User: The target is a DUF721 domain-containing protein from Thermotogaceae.

Target sequence: MKKLSDVLEGLTRHNPFFKQLKLRLVVSDLSGVLGESLARHCRFLAFSNGTVFFACDSDLWLTEARFMSRKIAEKINEKLGEKMVNDVVFRRDRNGDRL

Starting nanobody, numbered sequentially along the chain: QVQLQESGGGLVQTGGSLRLSCKASGRTSGIKIMAWSRQAPGKQREFVASIYWRSGSPYYSGSVKGRFTVSRDNAKETVYLQMNDLKPEDSAVYYCAALSSRGRSPYDNLKLYWGRGTQVTVSS

Folding the sequences together gives this model.
Amino acid sequence: MKKLSDVLEGLTRHNPFFKQLKLRLVVSDLSGVLGESLARHCRFLAFSNGTVFFACDSDLWLTEARFMSRKIAEKINEKLGEKMVNDVVFRRDRNGDRL
Amino acid sequence: QVQLQESGGGLVQTGGSLRLSCKASGRTSGIKIMAWSRQAPGKQREFVASIYWRSGSPYYSGSVKGRFTVSRDNAKETVYLQMNDLKPEDSAVYYCAALSSRGRSPYDNLKLYWGRGTQVTVSS
Repeated sequence: MKKLSDVLEGLTRHNPFFKQLKLRLVVSDLSGVLGESLARHCRFLAFSNGTVFFACDSDLWLTEARFMSRKIAEKINEKLGEKMVNDVVFRRDRNGDRL
Repeated sequence: QVQLQESGGGLVQTGGSLRLSCKASGRTSGIKIMAWSRQAPGKQREFVASIYWRSGSPYYSGSVKGRFTVSRDNAKETVYLQMNDLKPEDSAVYYCAALSSRGRSPYDNLKLYWGRGTQVTVSS
């Protein structure tokens, strides 16, 4: 049971795969990241080069979300316990892209 | 405290299909995400797919989207990777991973566990 991989697990916090999964875990709690209203109308798209992308289902919600972009980035970093997110970008959802 | 055992690898012809399984055991109640990665000789380990354990929502790398399907059976504590339309480029050791939380905060005490891997070889 005690493999080298088990010992190295304590060092995995700097592993890119670990960080990617951790970020996805944080953003999966959309209400915790976006607030209840936005969470019903926006979804996670991607994380790339320090930027988290979300899509919103209407122009009204897109405008609201963009106003909150800085606060949302700060919330994500707070939950991560480190600064991984430099920007949060919201785009209009192309209806039907659900996964 | 989480052990992962992959199975289902093997040799298959181009265009064929395989279904991988990964059984989680030990202290599995904290698992938040199960994932698949792969590594071909001389290449870096590459993300393949993941699934949020509670919701079942999947996520795929661009190279496998549309061909692979990740799913889970929470009762069996098992994640699956259905691989269709396999190509020689898909040949690799496939590794199961689990991201687990052990603390009161879901983001504290996160640990990443790996399985031993299962070989997939796609011949032309």

Reply: All structures and binding outcomes here are computed, not measured.

User: Assuming the L99H variant were built, would it beat the starting nanobody at binding the target?

Reply: Probably not; it is predicted to fall far short. Leu99, in the binder's CDR3, rests against the target's helical residues Phe18, Leu21 and Leu25. With histidine, no reliable complex emerges, plausibly because a polar ring suits this greasy patch poorly. The starting design remains the incumbent, the best so far.

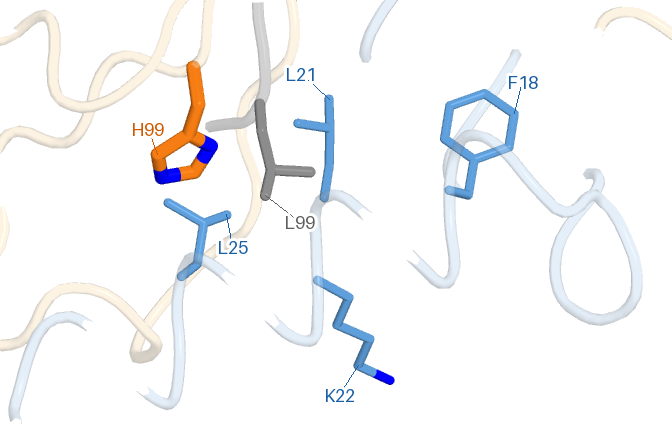
L99H near target Phe18, Leu21, Lys22 and Leu25, with the old side chain gray, the new one orange and target residues blue. The close-ups each come from a single predicted structure, whose polar contacts are dashed; the text counts only contacts that most of the models share.

User: After Y52N and L112N, does the binder bind more or less avidly?

Reply: More avidly, the predictions suggest. In CDR2, Tyr52 lies against target Arg24 and Ser28 and hydrogen-bonds to the Arg24 backbone; the shorter Asn52 bonds to Ser28 instead. In CDR3, Leu112 touches target Phe17 and Phe18, while Asn112 keeps only Phe18.

Other binder residues shift: Tyr59 reaches target Phe44, Ala97 meets Phe18, Leu99 trades Leu25 for Lys22, and Leu110 leaves Phe18 and Leu25. The gain may reflect this resettling, and neither edit can be credited alone. Both enter the incumbent.

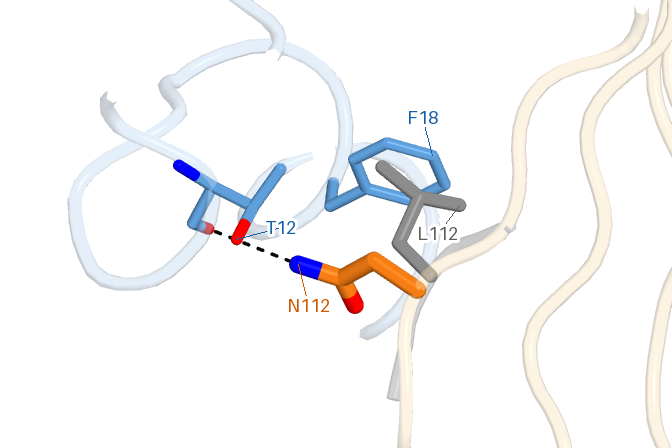
L112N near target Thr12 and Phe18, with the old binder laid onto the new pose.

User: Does Y59M leave the binder's affinity intact?

Reply: No, predicted affinity actually increases. Tyr59 in CDR2 touches target Arg24 and the strand residue Phe44. Methionine keeps both and adds Val27 and Ser28 on the helix. Its flexible, nonpolar chain probably follows the surface between helix and strand better than a rigid ring. Met59 is carried forward.

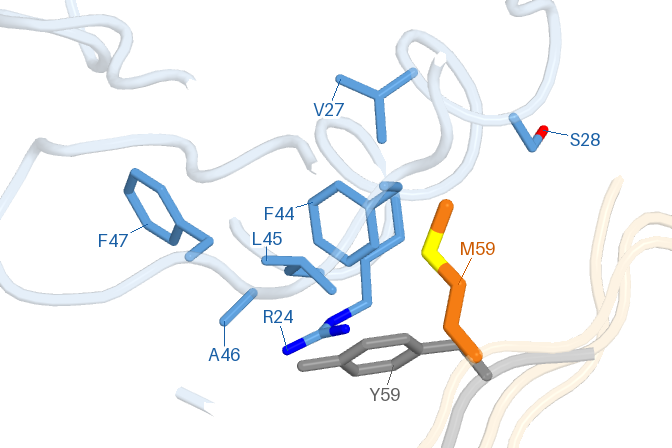
Y59M among target residues including Arg24, Val27, Ser28 and Phe44.

User: Does the M59V variant show enhanced affinity over the incumbent?

Reply: No, predicted affinity is sharply diminished. Valine still touches target Arg24 and Phe44 but gives up Val27 and Ser28. Being hydrophobic is evidently not enough, and a short, branched side chain seems to lack the reach. Met59 stays.

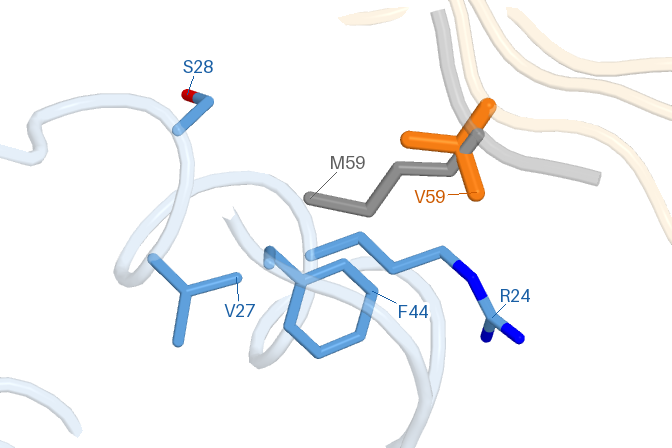
M59V beside target Arg24, Val27, Ser28 and Phe44.

User: Determine whether binding rises after Y113G.

Reply: No, predicted binding falls steeply. Tyr113 in CDR3 only grazes target Phe18, yet the glycine variant has no dependable docked structure. So faint a contact hardly explains the loss. The tyrosine may support the loop's shape, which glycine would loosen, and the incumbent keeps it.

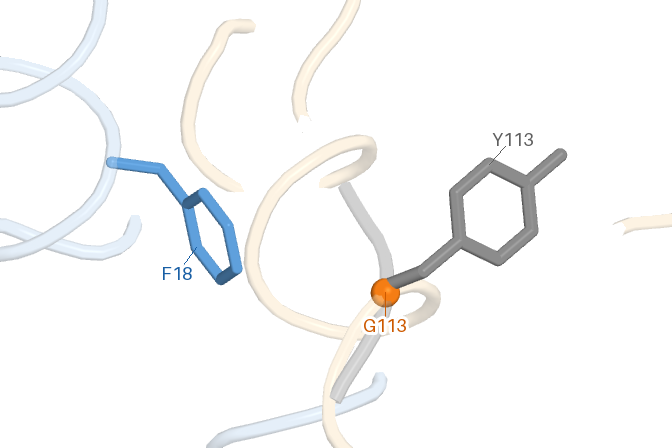
Y113G near target Phe18, with the variant laid onto the earlier design's pose.

User: Can you tell me whether M59F with Y107R improves or worsens binding?

Reply: The pair worsens predicted binding greatly. Phe59, like tyrosine and valine before it, touches target Arg24 and Phe44 but misses Val27 and Ser28. Tyr107 in CDR3 leans on target Leu25, Val26 and Lys79, and its backbone hydrogen-bonds to Lys22. Arginine holds no lasting contact, perhaps because its positive charge is unwelcome near those lysines. Either edit could account for the drop, and neither is kept.

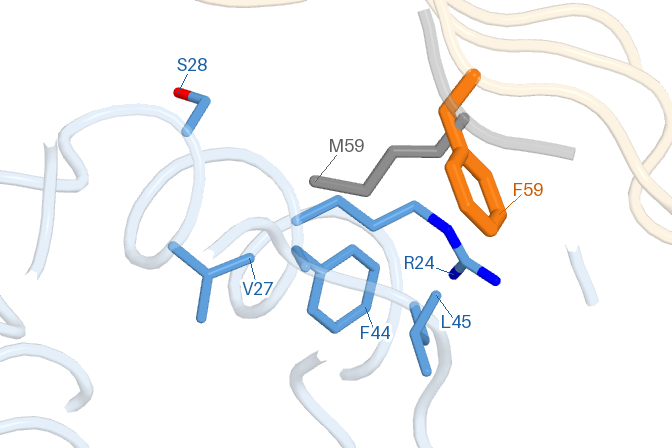
M59F near target Arg24, Val27, Ser28, Phe44 and Leu45.

User: If a variant with S57D and A97G were built, would it beat the incumbent?

Reply: Probably not; it is expected to trail badly. Ser57 in CDR2 just brushes target Ser28, while Ala97 at the base of CDR3 sits against target Phe17 and Phe18. The variant cannot be placed on the target with confidence. Glycine removes a methyl group from that aromatic patch and aspartate adds a charge at the rim, but their effects cannot be separated. Both are dropped.

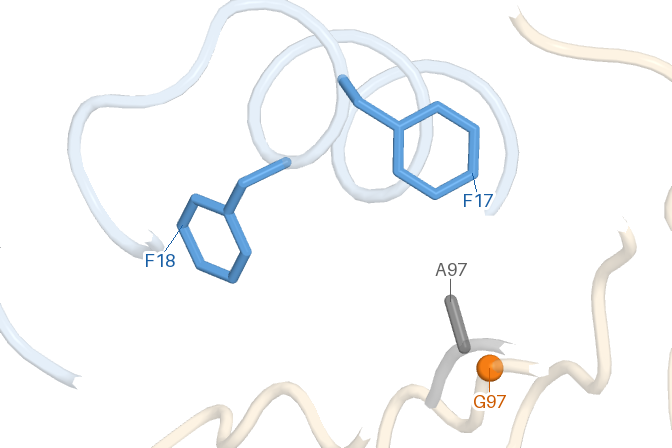
A97G beside target Phe17 and Phe18.

User: With N52L and A98L, is binding more or less avid?

Reply: Less avid, as modelled. Leu52 touches target Arg24 and Ser28 but cannot make asparagine's side-chain hydrogen bond to Ser28. In CDR3, Leu98 only skims target Phe18, as alanine does. The binder's Ser50 and Ser57 gain hydrogen bonds to target Arg24, while its Phe47 loses Arg24 and its Met59 loses Val27 and Ser28. The new bonds apparently fail to repay those losses, and the incumbent stands.

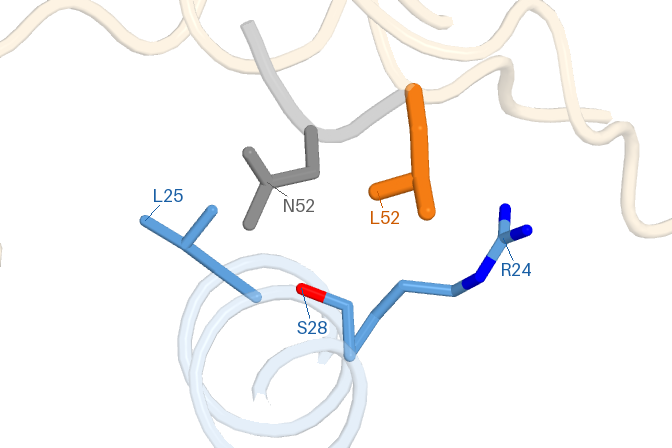
N52L near target Arg24, Leu25 and Ser28.

User: Is affinity intact after N52S?

Reply: No, predicted affinity drops. Asn52 both touches and hydrogen-bonds to target Ser28, whereas serine scarcely reaches it. This lone edit suggests that polarity is not sufficient: the side chain also needs the length to meet its partner. Asn52 stays.

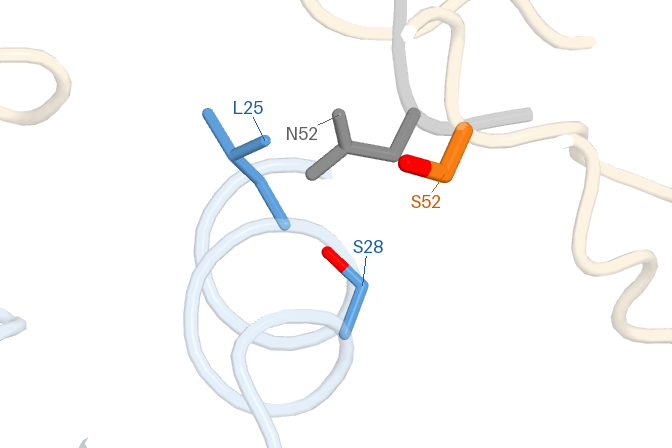
N52S near target Leu25 and Ser28.

User: Does the variant with L99W and N112W show enhanced affinity?

Reply: No, it is heavily diminished in the predictions. In the incumbent, Leu99 nestles against target Phe18, Leu21 and Lys22, and Asn112 also meets Phe18. With tryptophans there, no credible binding arrangement appears. Such large rings may crowd the helix, though either could be responsible. Neither is adopted.

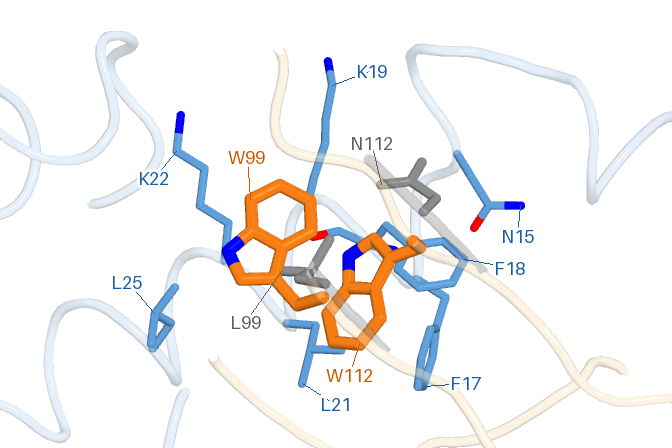
L99W and N112W near target Phe17, Phe18, Leu21, Lys22 and Leu25, with the variant laid onto the earlier design's pose.

User: Determine whether binding rises after N52D and N112S.

Reply: No, computed binding falls a long way. The edits replace the binder's asparagines that meet target Ser28 and Phe18, and the resulting complex is too uncertain to read contacts from. Aspartate keeps asparagine's shape but swaps its donor group for a negative charge, while serine shortens the reach toward Phe18. Either might matter, and both asparagines remain.

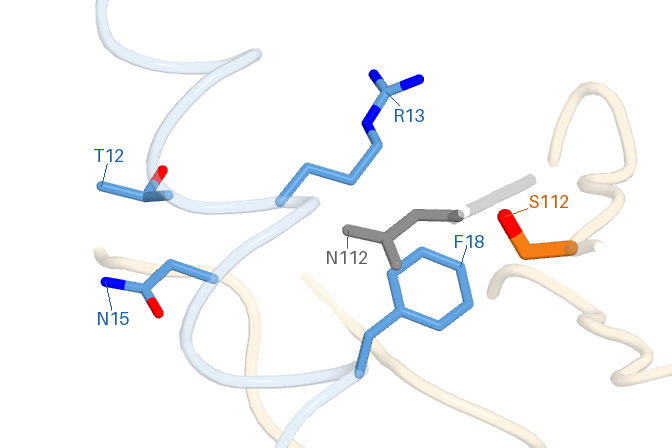
N112S near target Thr12, Arg13, Asn15 and Phe18.

User: Can you tell me whether K32R improves or worsens binding?

Reply: Neither; the prediction looks neutral. Lys32 in CDR1 lies against target Leu25, and arginine does the same. Both offer a long aliphatic stem with a positive tip, and the stem is probably what the leucine feels. The incumbent keeps Lys32.

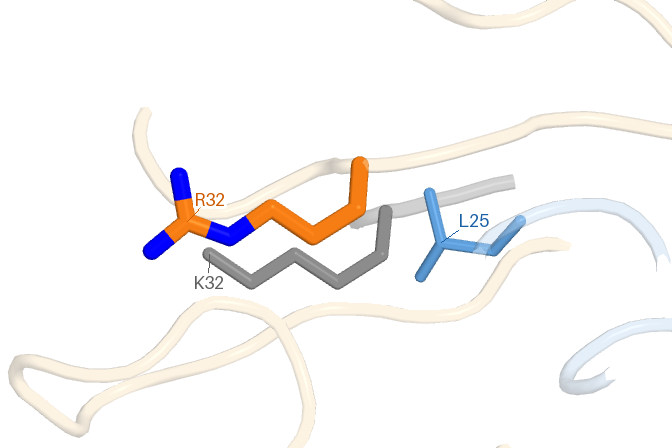
K32R beside target Leu25.

User: Assuming A98S and N112D were made together, would the variant beat the incumbent?

Reply: Probably not; it is predicted to be much weaker. Ser98 loses alanine's faint touch on target Phe18, while Asp112 retains asparagine's contact with it. The binder's Ala97 also comes away from target Phe17 and Phe18, and its framework Trp114 from Phe18. Extra polarity and charge may unsettle this aromatic patch, though neither edit is tested alone. Both are set aside.

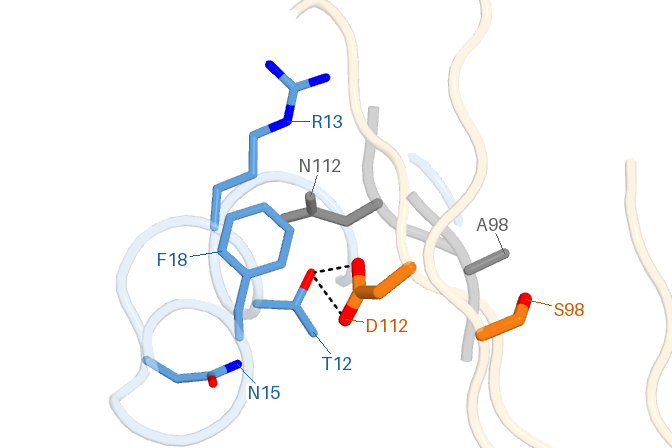
N112D and A98S near target Thr12, Arg13, Asn15 and Phe18.

User: After A35M, does the binder hold the target more or less avidly?

Reply: Far less avidly, by prediction. Ala35 in CDR1 sits against target Leu21, and methionine leaves no trustworthy model of the complex. The likely reason is space: where a methyl group already reaches the target, a long chain could push it away. Ala35 stays.

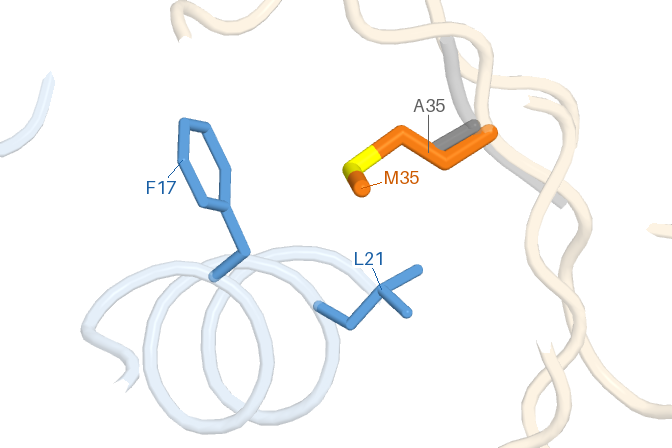
A35M near target Phe17 and Leu21.

User: Do P106V and Y107W leave affinity intact?

Reply: No, expected affinity drops markedly. In CDR3, proline and valine at 106 both make only glancing contact with target Leu25. Trp107 touches target Lys22 and Lys79 and hydrogen-bonds to the Lys79 backbone, but it loses tyrosine's contacts with Leu25 and Val26 and the backbone bond to Lys22. Lost hydrophobic packing may be the cost, or the loop may miss proline's stiffness. The incumbent is unchanged.

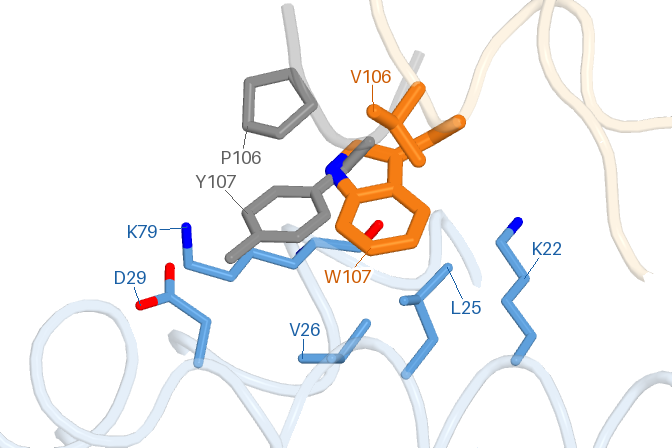
Y107W and P106V near target Lys22, Leu25, Val26, Asp29 and Lys79.

User: Do N52S and A98I together give enhanced affinity?

Reply: No, modelled affinity is severely diminished, and no convincing complex forms. Ser52 alone already weakens the link to target Ser28, but less drastically, so Ile98 probably adds harm. Ala98 hardly meets target Phe18, so contacts explain little; a branched side chain might distort the base of CDR3. Neither edit is retained.

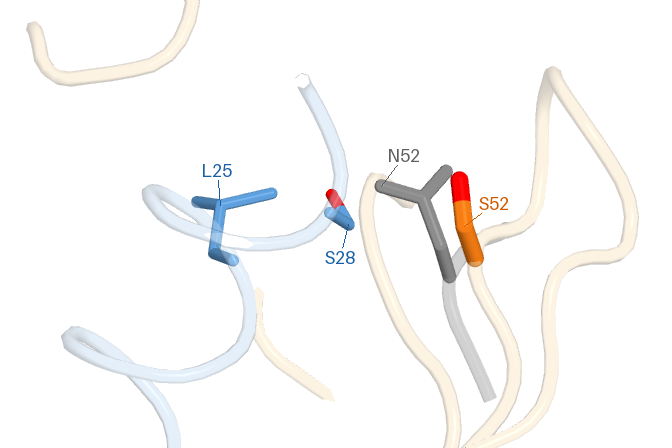
N52S near target Leu25 and Ser28.

User: Determine whether binding rises after S50W.

Reply: No, predicted binding plunges. Ser50 in CDR2 lightly touches target Leu21 and Arg24, and the tryptophan variant finds no reliable docking position. A light contact need not mean spare room, and the indole probably obstructs the helix. Ser50 stays.

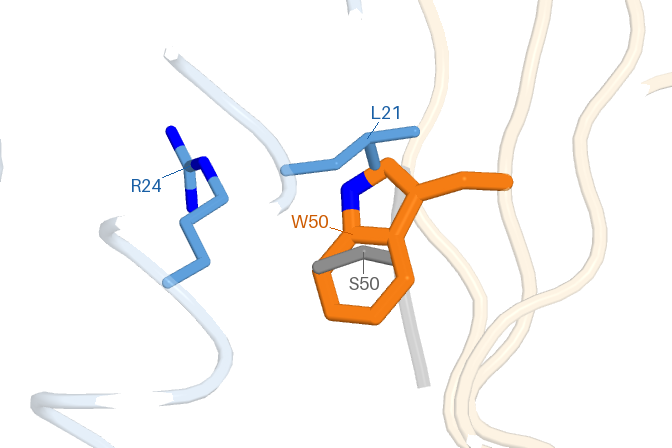
S50W near target Leu21 and Arg24.

User: Which design is best overall, and what does this target want from a binder?

Reply: The best carries Y52N, Y59M and L112N. It is predicted to bind far better than the start, with moderate confidence in the modelled interface.

Final sequence: QVQLQESGGGLVQTGGSLRLSCKASGRTSGIKIMAWSRQAPGKQREFVASINWRSGSPMYSGSVKGRFTVSRDNAKETVYLQMNDLKPEDSAVYYCAALSSRGRSPYDNLKNYWGRGTQVTVSS

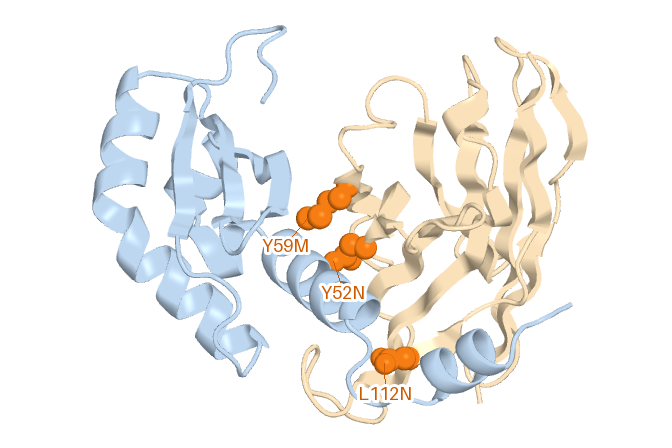
The whole final complex, with the target pale blue, the binder pale orange and side chains that differ from the start as orange spheres.

The predictions favor close, mostly nonpolar cover for the target's helical Phe17, Phe18, Leu21 and Leu25. The binder supplies it through Ile33, Leu99, Leu110, small alanines at 35 and 97, and framework Ser37, Phe47 and Trp114. Asn112 borders Phe18, though its own contribution is never isolated.

Around that core, they favor a long, flexible methionine at binder position 59, spanning target Arg24, Val27, Ser28 and Phe44; asparagine at 52, hydrogen-bonding to Ser28; and tyrosine at 107, against Leu25, Val26 and Lys79. Lysine and arginine serve equally at 32.

They disfavor bulk at binder positions 35 and 50, histidine at 99, short side chains at 52 and 59, and glycine in place of Tyr113. On the weaker evidence of paired edits, they also argue against replacing Ala98, putting tryptophans at 99 and 112, or adding charge beside the target's phenylalanines.